# Designing a nanobody against the transcriptional regulator BlaI

The target was the transcriptional regulator BlaI from Actinomycetes: MKRLGDLEAEVMNVLWQCDRPQSVHDLRERMADRNPAYTTILTVVTHLHEKGWVERTKQSRAYLYSPVQSRAEATSQALREILDTSTDSAAVLMHFAKTVTDDELDALRGNLPDANR

The starting nanobody, numbered sequentially along its chain, was: DVQLVESGGGLVQPGGSLRLSCAYSGSLSGYFEIDWYRQAPGKERELVAGILFLAENSADSTNYADSVKGRFTISRDSAKNTVYLQMNSLKPEDTAVYYCNAQDELEPDGDDYWGQGTQVTVSS

In silico complex, binder last:
Amino acid sequence: MKRLGDLEAEVMNVLWQCDRPQSVHDLRERMADRNPAYTTILTVVTHLHEKGWVERTKQSRAYLYSPVQSRAEATSQALREILDTSTDSAAVLMHFAKTVTDDELDALRGNLPDANR
Amino acid sequence: DVQLVESGGGLVQPGGSLRLSCAYSGSLSGYFEIDWYRQAPGKERELVAGILFLAENSADSTNYADSVKGRFTISRDSAKNTVYLQMNSLKPEDTAVYYCNAQDELEPDGDDYWGQGTQVTVSS
């Protein structure tokens, strides 16, 4: 997946809070405090679709957009890409491990399926 | 006021190809979509493909019905104000009148614009 600009990220955050696909009109209503122009949101979601962040279907006369991945999945993929560009990902993970909370450590231990193999 | 004129229809054998053209003119904003629809006898009109224009310097965005993905390609030539539908690997079930449609994205509650249609017949 390609990186997001600031407004693209904000639209994705809104979409991840929705439980169903959203039109440009729906997104504008959910972002009313910013009062974005219709064409601004249309351009953003079109770019998100081209970048592979959203999928869309045309219903009646409007496209409805939804995320391709959950927020957790997209965040995990971004972290994986950071590690893949590192010259020493094990060292990076060792430094990161010093910052994890007890709750995060417990979640990791409980969800490492290859730990018992 | 927007006018759409379709051309390029005809009779073709199964497995053949045709290229449809939709010439558009009139007062469209820089934000509009040109769609191809088709209607076979006794059936409802269905969306085939669409191309969304986002101001002159934006990349176009395309959409296809599942039944035509991989066989049909929508494209444009902005210098000629024309949208094309390249139809390859044609099947008898593609037989229909093909209509060009324009939607101004700045007027989402406005009426669509329709062409008069062009007949495509796929028959051995």

All structures and outcomes described here were computed, and none was measured in an experiment.

## CDR3 and the target surface around Arg61

With L106I in place in the first trial, the target was predicted to be engaged about as well as by the starting design, which remained the reference (the best design so far, on which each mutation was made). Leu106, in the binder's CDR3 loop, had rested against Thr39 on a target helix. Isoleucine made no lasting contact, suggesting that the leucine's packing was worth little overall.

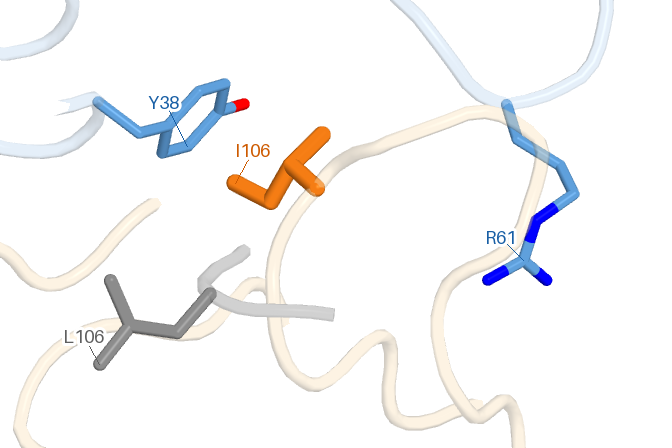
L106I near target Tyr38 and Arg61, with the old binder laid onto the new pose, the old side chain in gray, the new one in orange and target residues in blue. These views use one predicted model apiece and draw its polar contacts as dashes; the text counts only contacts that most of the models share.

Adding G110D to the binder was expected to weaken binding, and it was dropped. Gly110 in CDR3 had made a backbone hydrogen bond to Arg61 in a target loop. The variant could not be placed reliably on the target, so its contacts offered no explanation. Possibly another negative charge was unwelcome between the binder's own Asp109 and Asp111.

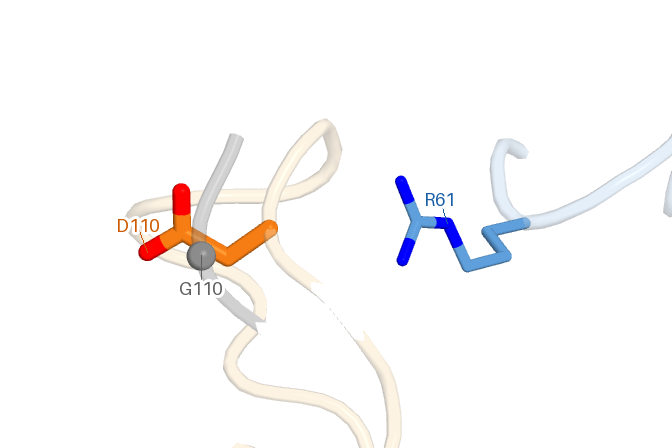
G110D, shown with target Arg61.

Swapped into the reference, D112Y left predicted binding essentially unaltered and was not kept. Asp112 in CDR3 had formed a salt bridge with target Arg61, whereas tyrosine lay against that arginine. Aromatic rings pair well with arginine side chains, so the packing may have compensated for the lost charge pair.

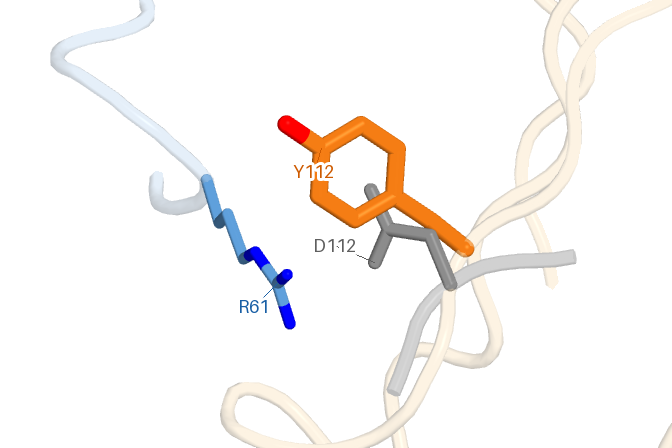
D112Y, shown with target Arg61.

The computed result for G110F was about the same binding, so glycine stayed. Phenylalanine preserved the backbone hydrogen bond to target Arg61, an interaction that requires no particular side chain. Since a large ring was tolerated here, aspartate's earlier trouble probably had more to do with charge than with size.

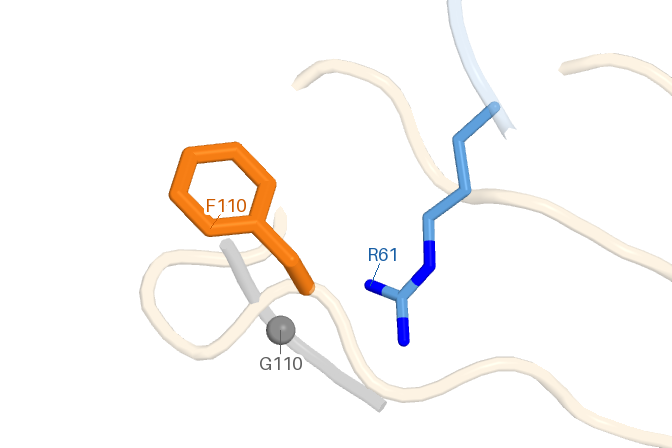
G110F, shown with target Arg61.

With E105M, the binder was expected to bind more tightly, and this variant became the reference. Glu105 in CDR3 had leaned on Leu42 in a target helix, while methionine settled against Tyr63 on a target strand. A carboxylate is a poor partner for leucine, and a flexible, sulfur-containing side chain suits an aromatic ring, which plausibly explained the gain.

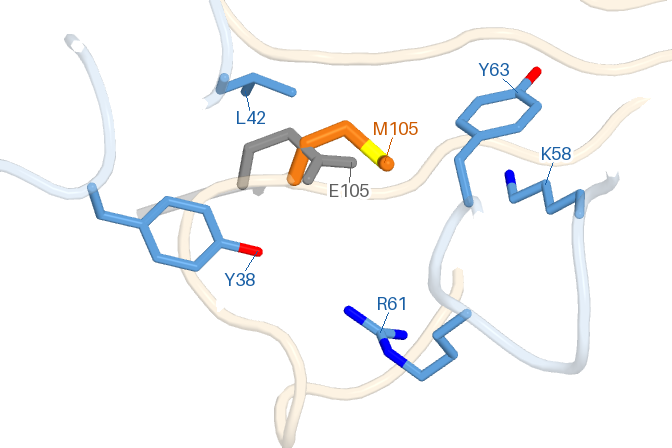
E105M among target Tyr38, Leu42, Lys58, Arg61 and Tyr63.

The D111S variant was modelled as engaging the target about as strongly as the reference did, and was set aside. Both aspartate and serine at this CDR3 position only grazed target Arg61. A hydrogen bond from binder Ser61 to target Glu50 disappeared at no evident cost.

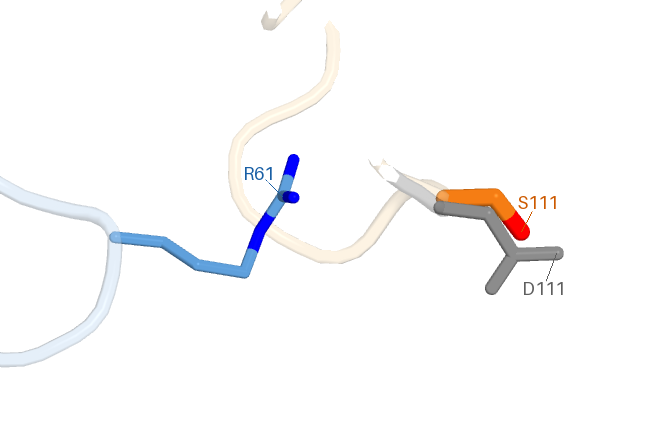
D111S, shown with target Arg61.

With D112E in place, predicted engagement was better than for the reference, and the mutation was carried forward alongside E105M. The aspartate's salt bridge to target Arg61 gave way to glutamate packing against that residue, and binder Glu107 lost its backbone hydrogen bond to the same arginine. These contacts did not clearly explain the gain. Since tyrosine had also packed there without benefit, the combination of longer reach and negative charge may have mattered.

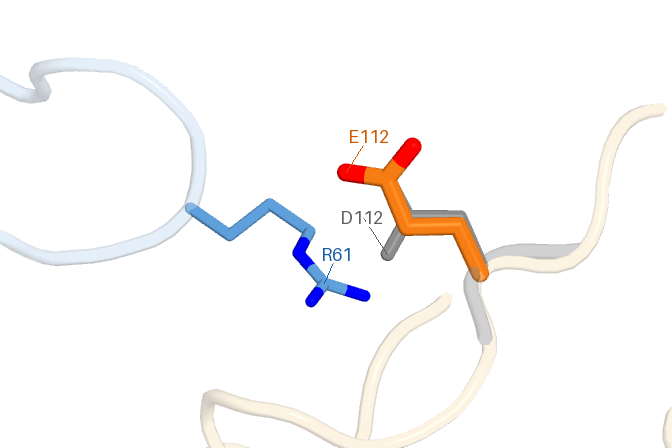
D112E, shown with target Arg61.

## CDR1 and CDR3 against the target's strands and helices

Adding E33K was predicted to make binding far weaker, and it was rejected. Glu33 in CDR1 had formed a salt bridge with target Lys58 while both hydrogen bonding to and packing against target Tyr63. No dependable pose emerged for the lysine variant. The likely reason was that it removed those polar interactions and put a positive charge beside the target's lysine.

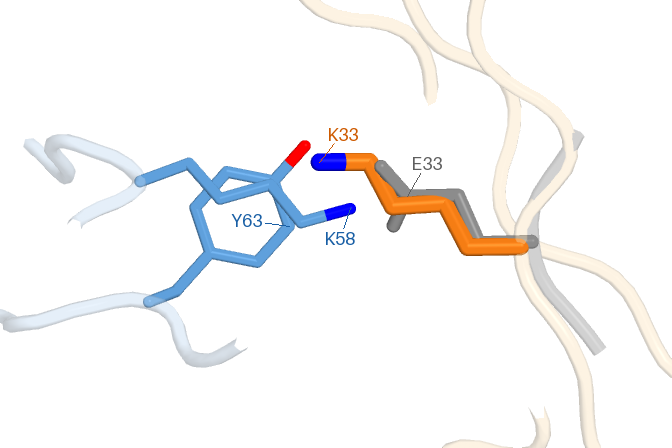
E33K near target Lys58 and Tyr63, with the variant laid onto the earlier design's pose.

Introduced into the reference, L106A greatly boosted predicted binding, and it joined E105M + D112E in the new reference. Leu106 in CDR3 had been pressing on target Tyr38 and Thr39, which alanine merely brushed. Binder Tyr31 also lost its packing on target Leu42 and its hydrogen bond to target Thr43, and binder Pro108 lost a backbone hydrogen bond to target Arg61.

Lost contacts could hardly account for a large gain. One reading, consistent with isoleucine having been no better than leucine, was that a bulky side chain here kept the loop from sitting comfortably against the helix.

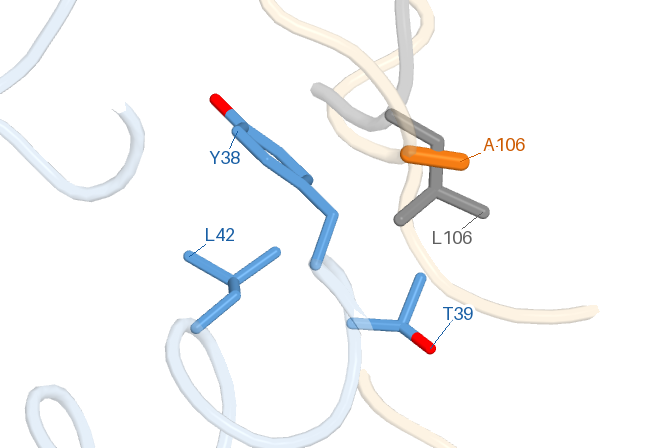
L106A beside target Tyr38, Thr39 and Leu42.

For F32Y, computed binding was about unchanged, and phenylalanine was retained. Neither ring at this CDR1 position held a steady contact with the target, so the added hydroxyl apparently had nothing to offer the interface.

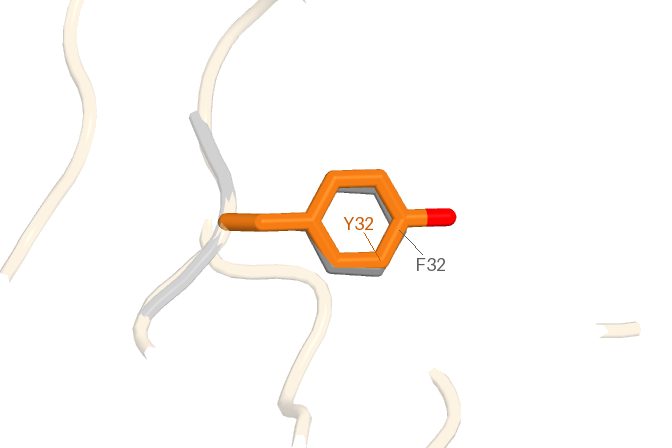
F32Y, with no target residue close enough to be drawn.

With D35Y, the binder was expected to bind far less tightly, so the reference stood. Asp35 in CDR1 had made a salt bridge to target Lys58. Tyrosine hydrogen bonded to that lysine and packed against it, while binder Tyr31 gained packing on target Leu42 and binder Asn63 a hydrogen bond to target Tyr63.

However, target Lys58 lost its salt bridge with binder Glu33 and its contact with framework Leu47, and the backbone hydrogen bond from binder Thr62 to target Arg56 vanished. The large ring probably disturbed the arrangement around the lysine, costing more than its new contacts returned.

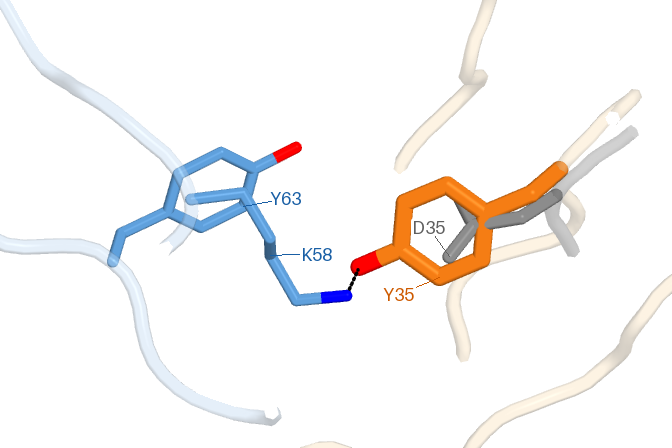
D35Y beside target Lys58 and Tyr63.

The E33M variant was predicted to engage the target less strongly than the reference did, and was discarded. Methionine still lay against target Tyr63 but could supply neither glutamate's hydrogen bond to it nor the salt bridge to target Lys58.

The surroundings shifted as well. Binder Asp35 and Tyr37 picked up hydrogen bonds to target Tyr63 and Lys58, respectively, and binder Tyr31 reached target Leu42. Meanwhile, framework Leu47, Thr62 and Asn63 lost their respective contacts with target Lys58, Arg56 and Tyr63. Together with E33K, this suggested that packing alone could not replace the carboxylate.

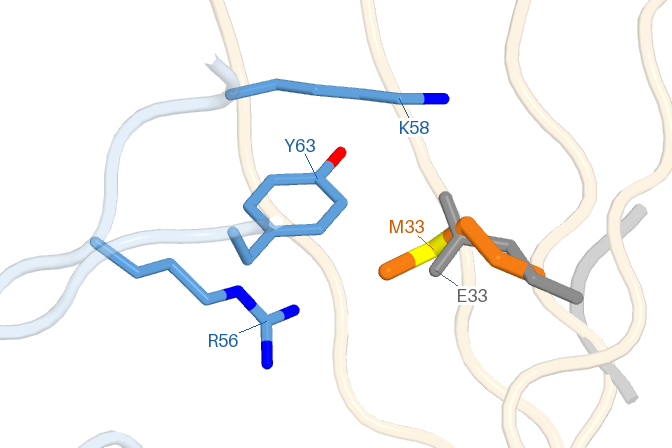
E33M with target Arg56, Lys58 and Tyr63.

## CDR2 and the middle of CDR3

Placed in the reference, F53I made no real difference to modelled binding and was not adopted. Neither side chain at this CDR2 position touched the target consistently. The neighbouring binder Leu54 gained packing on target Leu42, without a detectable benefit.

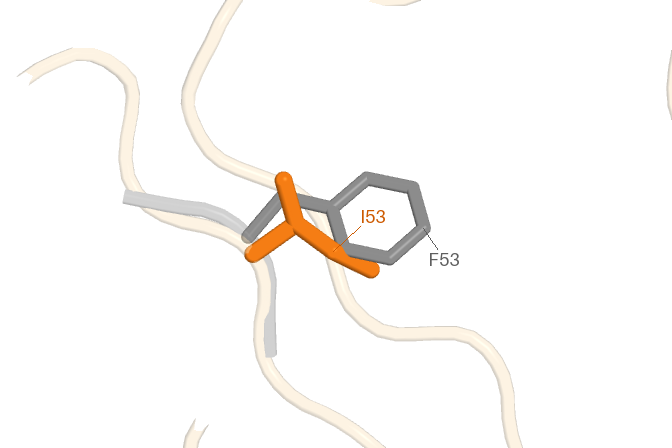
F53I, with no target residue near enough to show.

The calculation for E107Y gave much the same binding, so glutamate remained. Old and new side chains at this CDR3 position only skimmed target Tyr38, and the added ring evidently found no useful aromatic pairing.

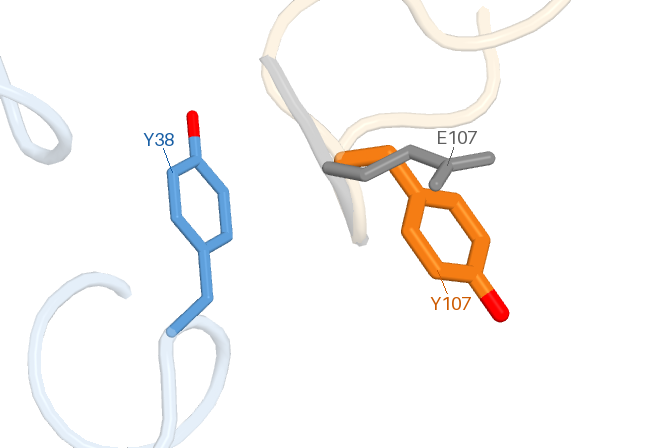
E107Y, shown with target Tyr38.

With P108L, the binder was expected to bind about as tightly, and the reference was unchanged. Pro108 in CDR3 had sat against target His25 and Tyr38, both in helices. Leucine kept only the histidine contact, while binder Asp109 gained a salt bridge to target Arg61. The loss and the gain may have cancelled.

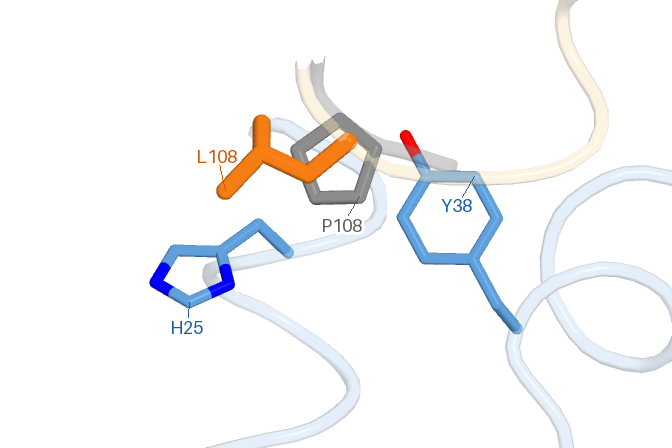
P108L beside target His25 and Tyr38.

The A106G variant was computed to engage the target about as strongly as the reference did, so alanine was kept. Like alanine, glycine made only glancing contact with target Tyr38 and Thr39, and binder Tyr31 regained its packing on target Leu42. This supported the idea that alanine had helped by being small, with its methyl group contributing little.

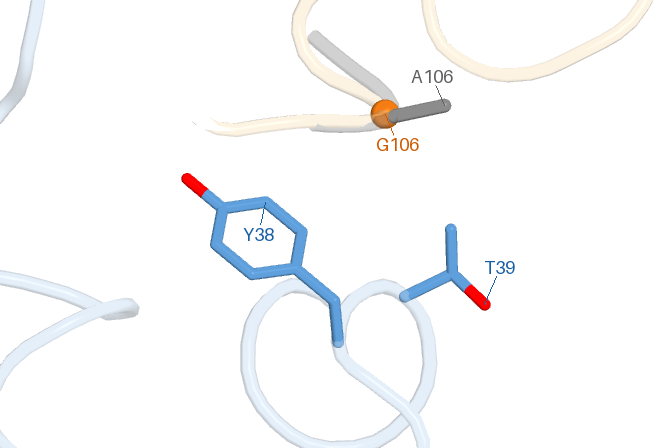
A106G beside target Tyr38 and Thr39.

With P108A in place, predicted engagement roughly matched the reference, and proline stayed. Alanine held on to target Tyr38 but gave up target His25, the reverse of leucine. Neither the proline ring nor either contact by itself seemed essential.

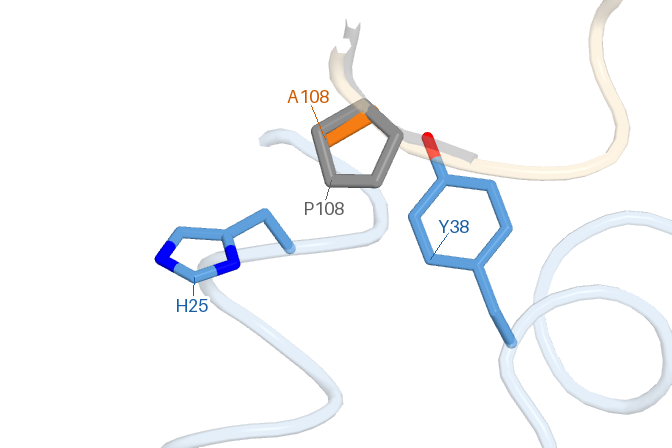
P108A beside target His25 and Tyr38.

## CDR1 at target Lys58

Adding D35N was predicted to leave binding about the same, and it was not carried forward. Asparagine, similar in size to aspartate but neutral, gave up the salt bridge and scarcely reached target Lys58. The charge at binder position 35 therefore looked dispensable, pointing again to bulk as the problem with tyrosine.

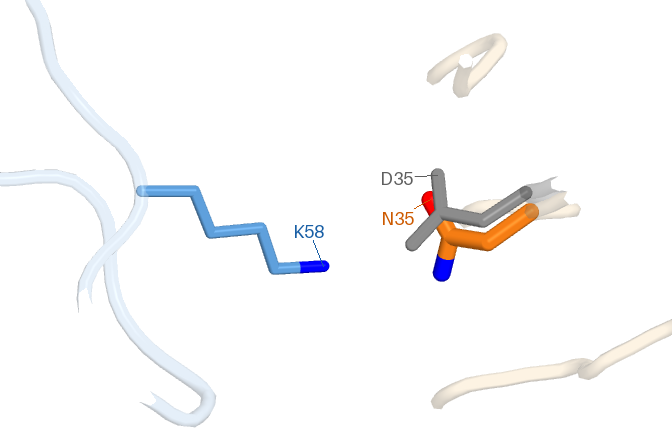
D35N, shown with target Lys58.

## The interface as a whole

The best design overall was E105M + L106A + D112E. It was predicted to bind far better than the starting nanobody, although confidence in its modelled interface was only moderate.

Its sequence was: DVQLVESGGGLVQPGGSLRLSCAYSGSLSGYFEIDWYRQAPGKERELVAGILFLAENSADSTNYADSVKGRFTISRDSAKNTVYLQMNSLKPEDTAVYYCNAQDMAEPDGDEYWGQGTQVTVSS

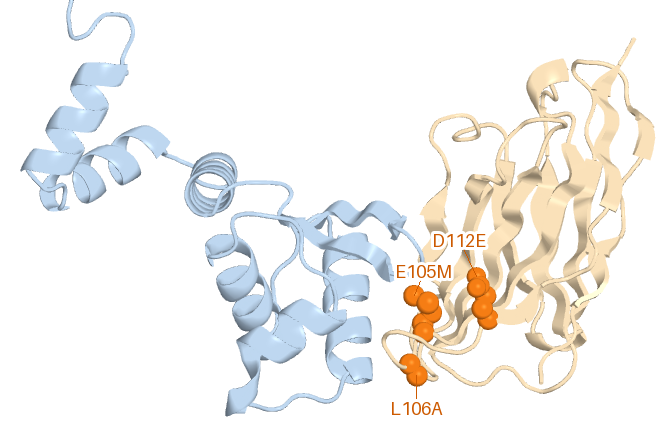
The final complex, with the target in pale blue, the binder in pale orange and the side chains of E105M + L106A + D112E as orange spheres.

On the target's strands, the predictions favored a glutamate at binder position 33, pairing with target Lys58 and hydrogen bonding to target Tyr63. Nearby, they favored a compact polar residue at binder position 35, either aspartate or asparagine, and methionine over glutamate at position 105, against target Tyr63. Binder Gln103 contacted target Lys58 and Arg61, and framework Leu47, Ser61, Thr62 and Asn63 also met the strands, though none of these was tested by mutation.

At target Arg61, the preferred partner was glutamate at binder position 112, which in the final model both packed against the arginine and formed a salt bridge with it, alongside a backbone hydrogen bond from binder Gly110. Facing target Tyr38 and Thr39, the predictions favored alanine or glycine at binder position 106, leaving the helix contacts to binder Tyr31, Leu54 and the replaceable Pro108. Binder positions 32, 53, 107 and 111 were indifferent to the substitutions tried.

The binder features that the predictions argued against were a positive or purely hydrophobic residue at 33, a large ring at 35, a bulky aliphatic side chain at 106 and an aspartate at 110.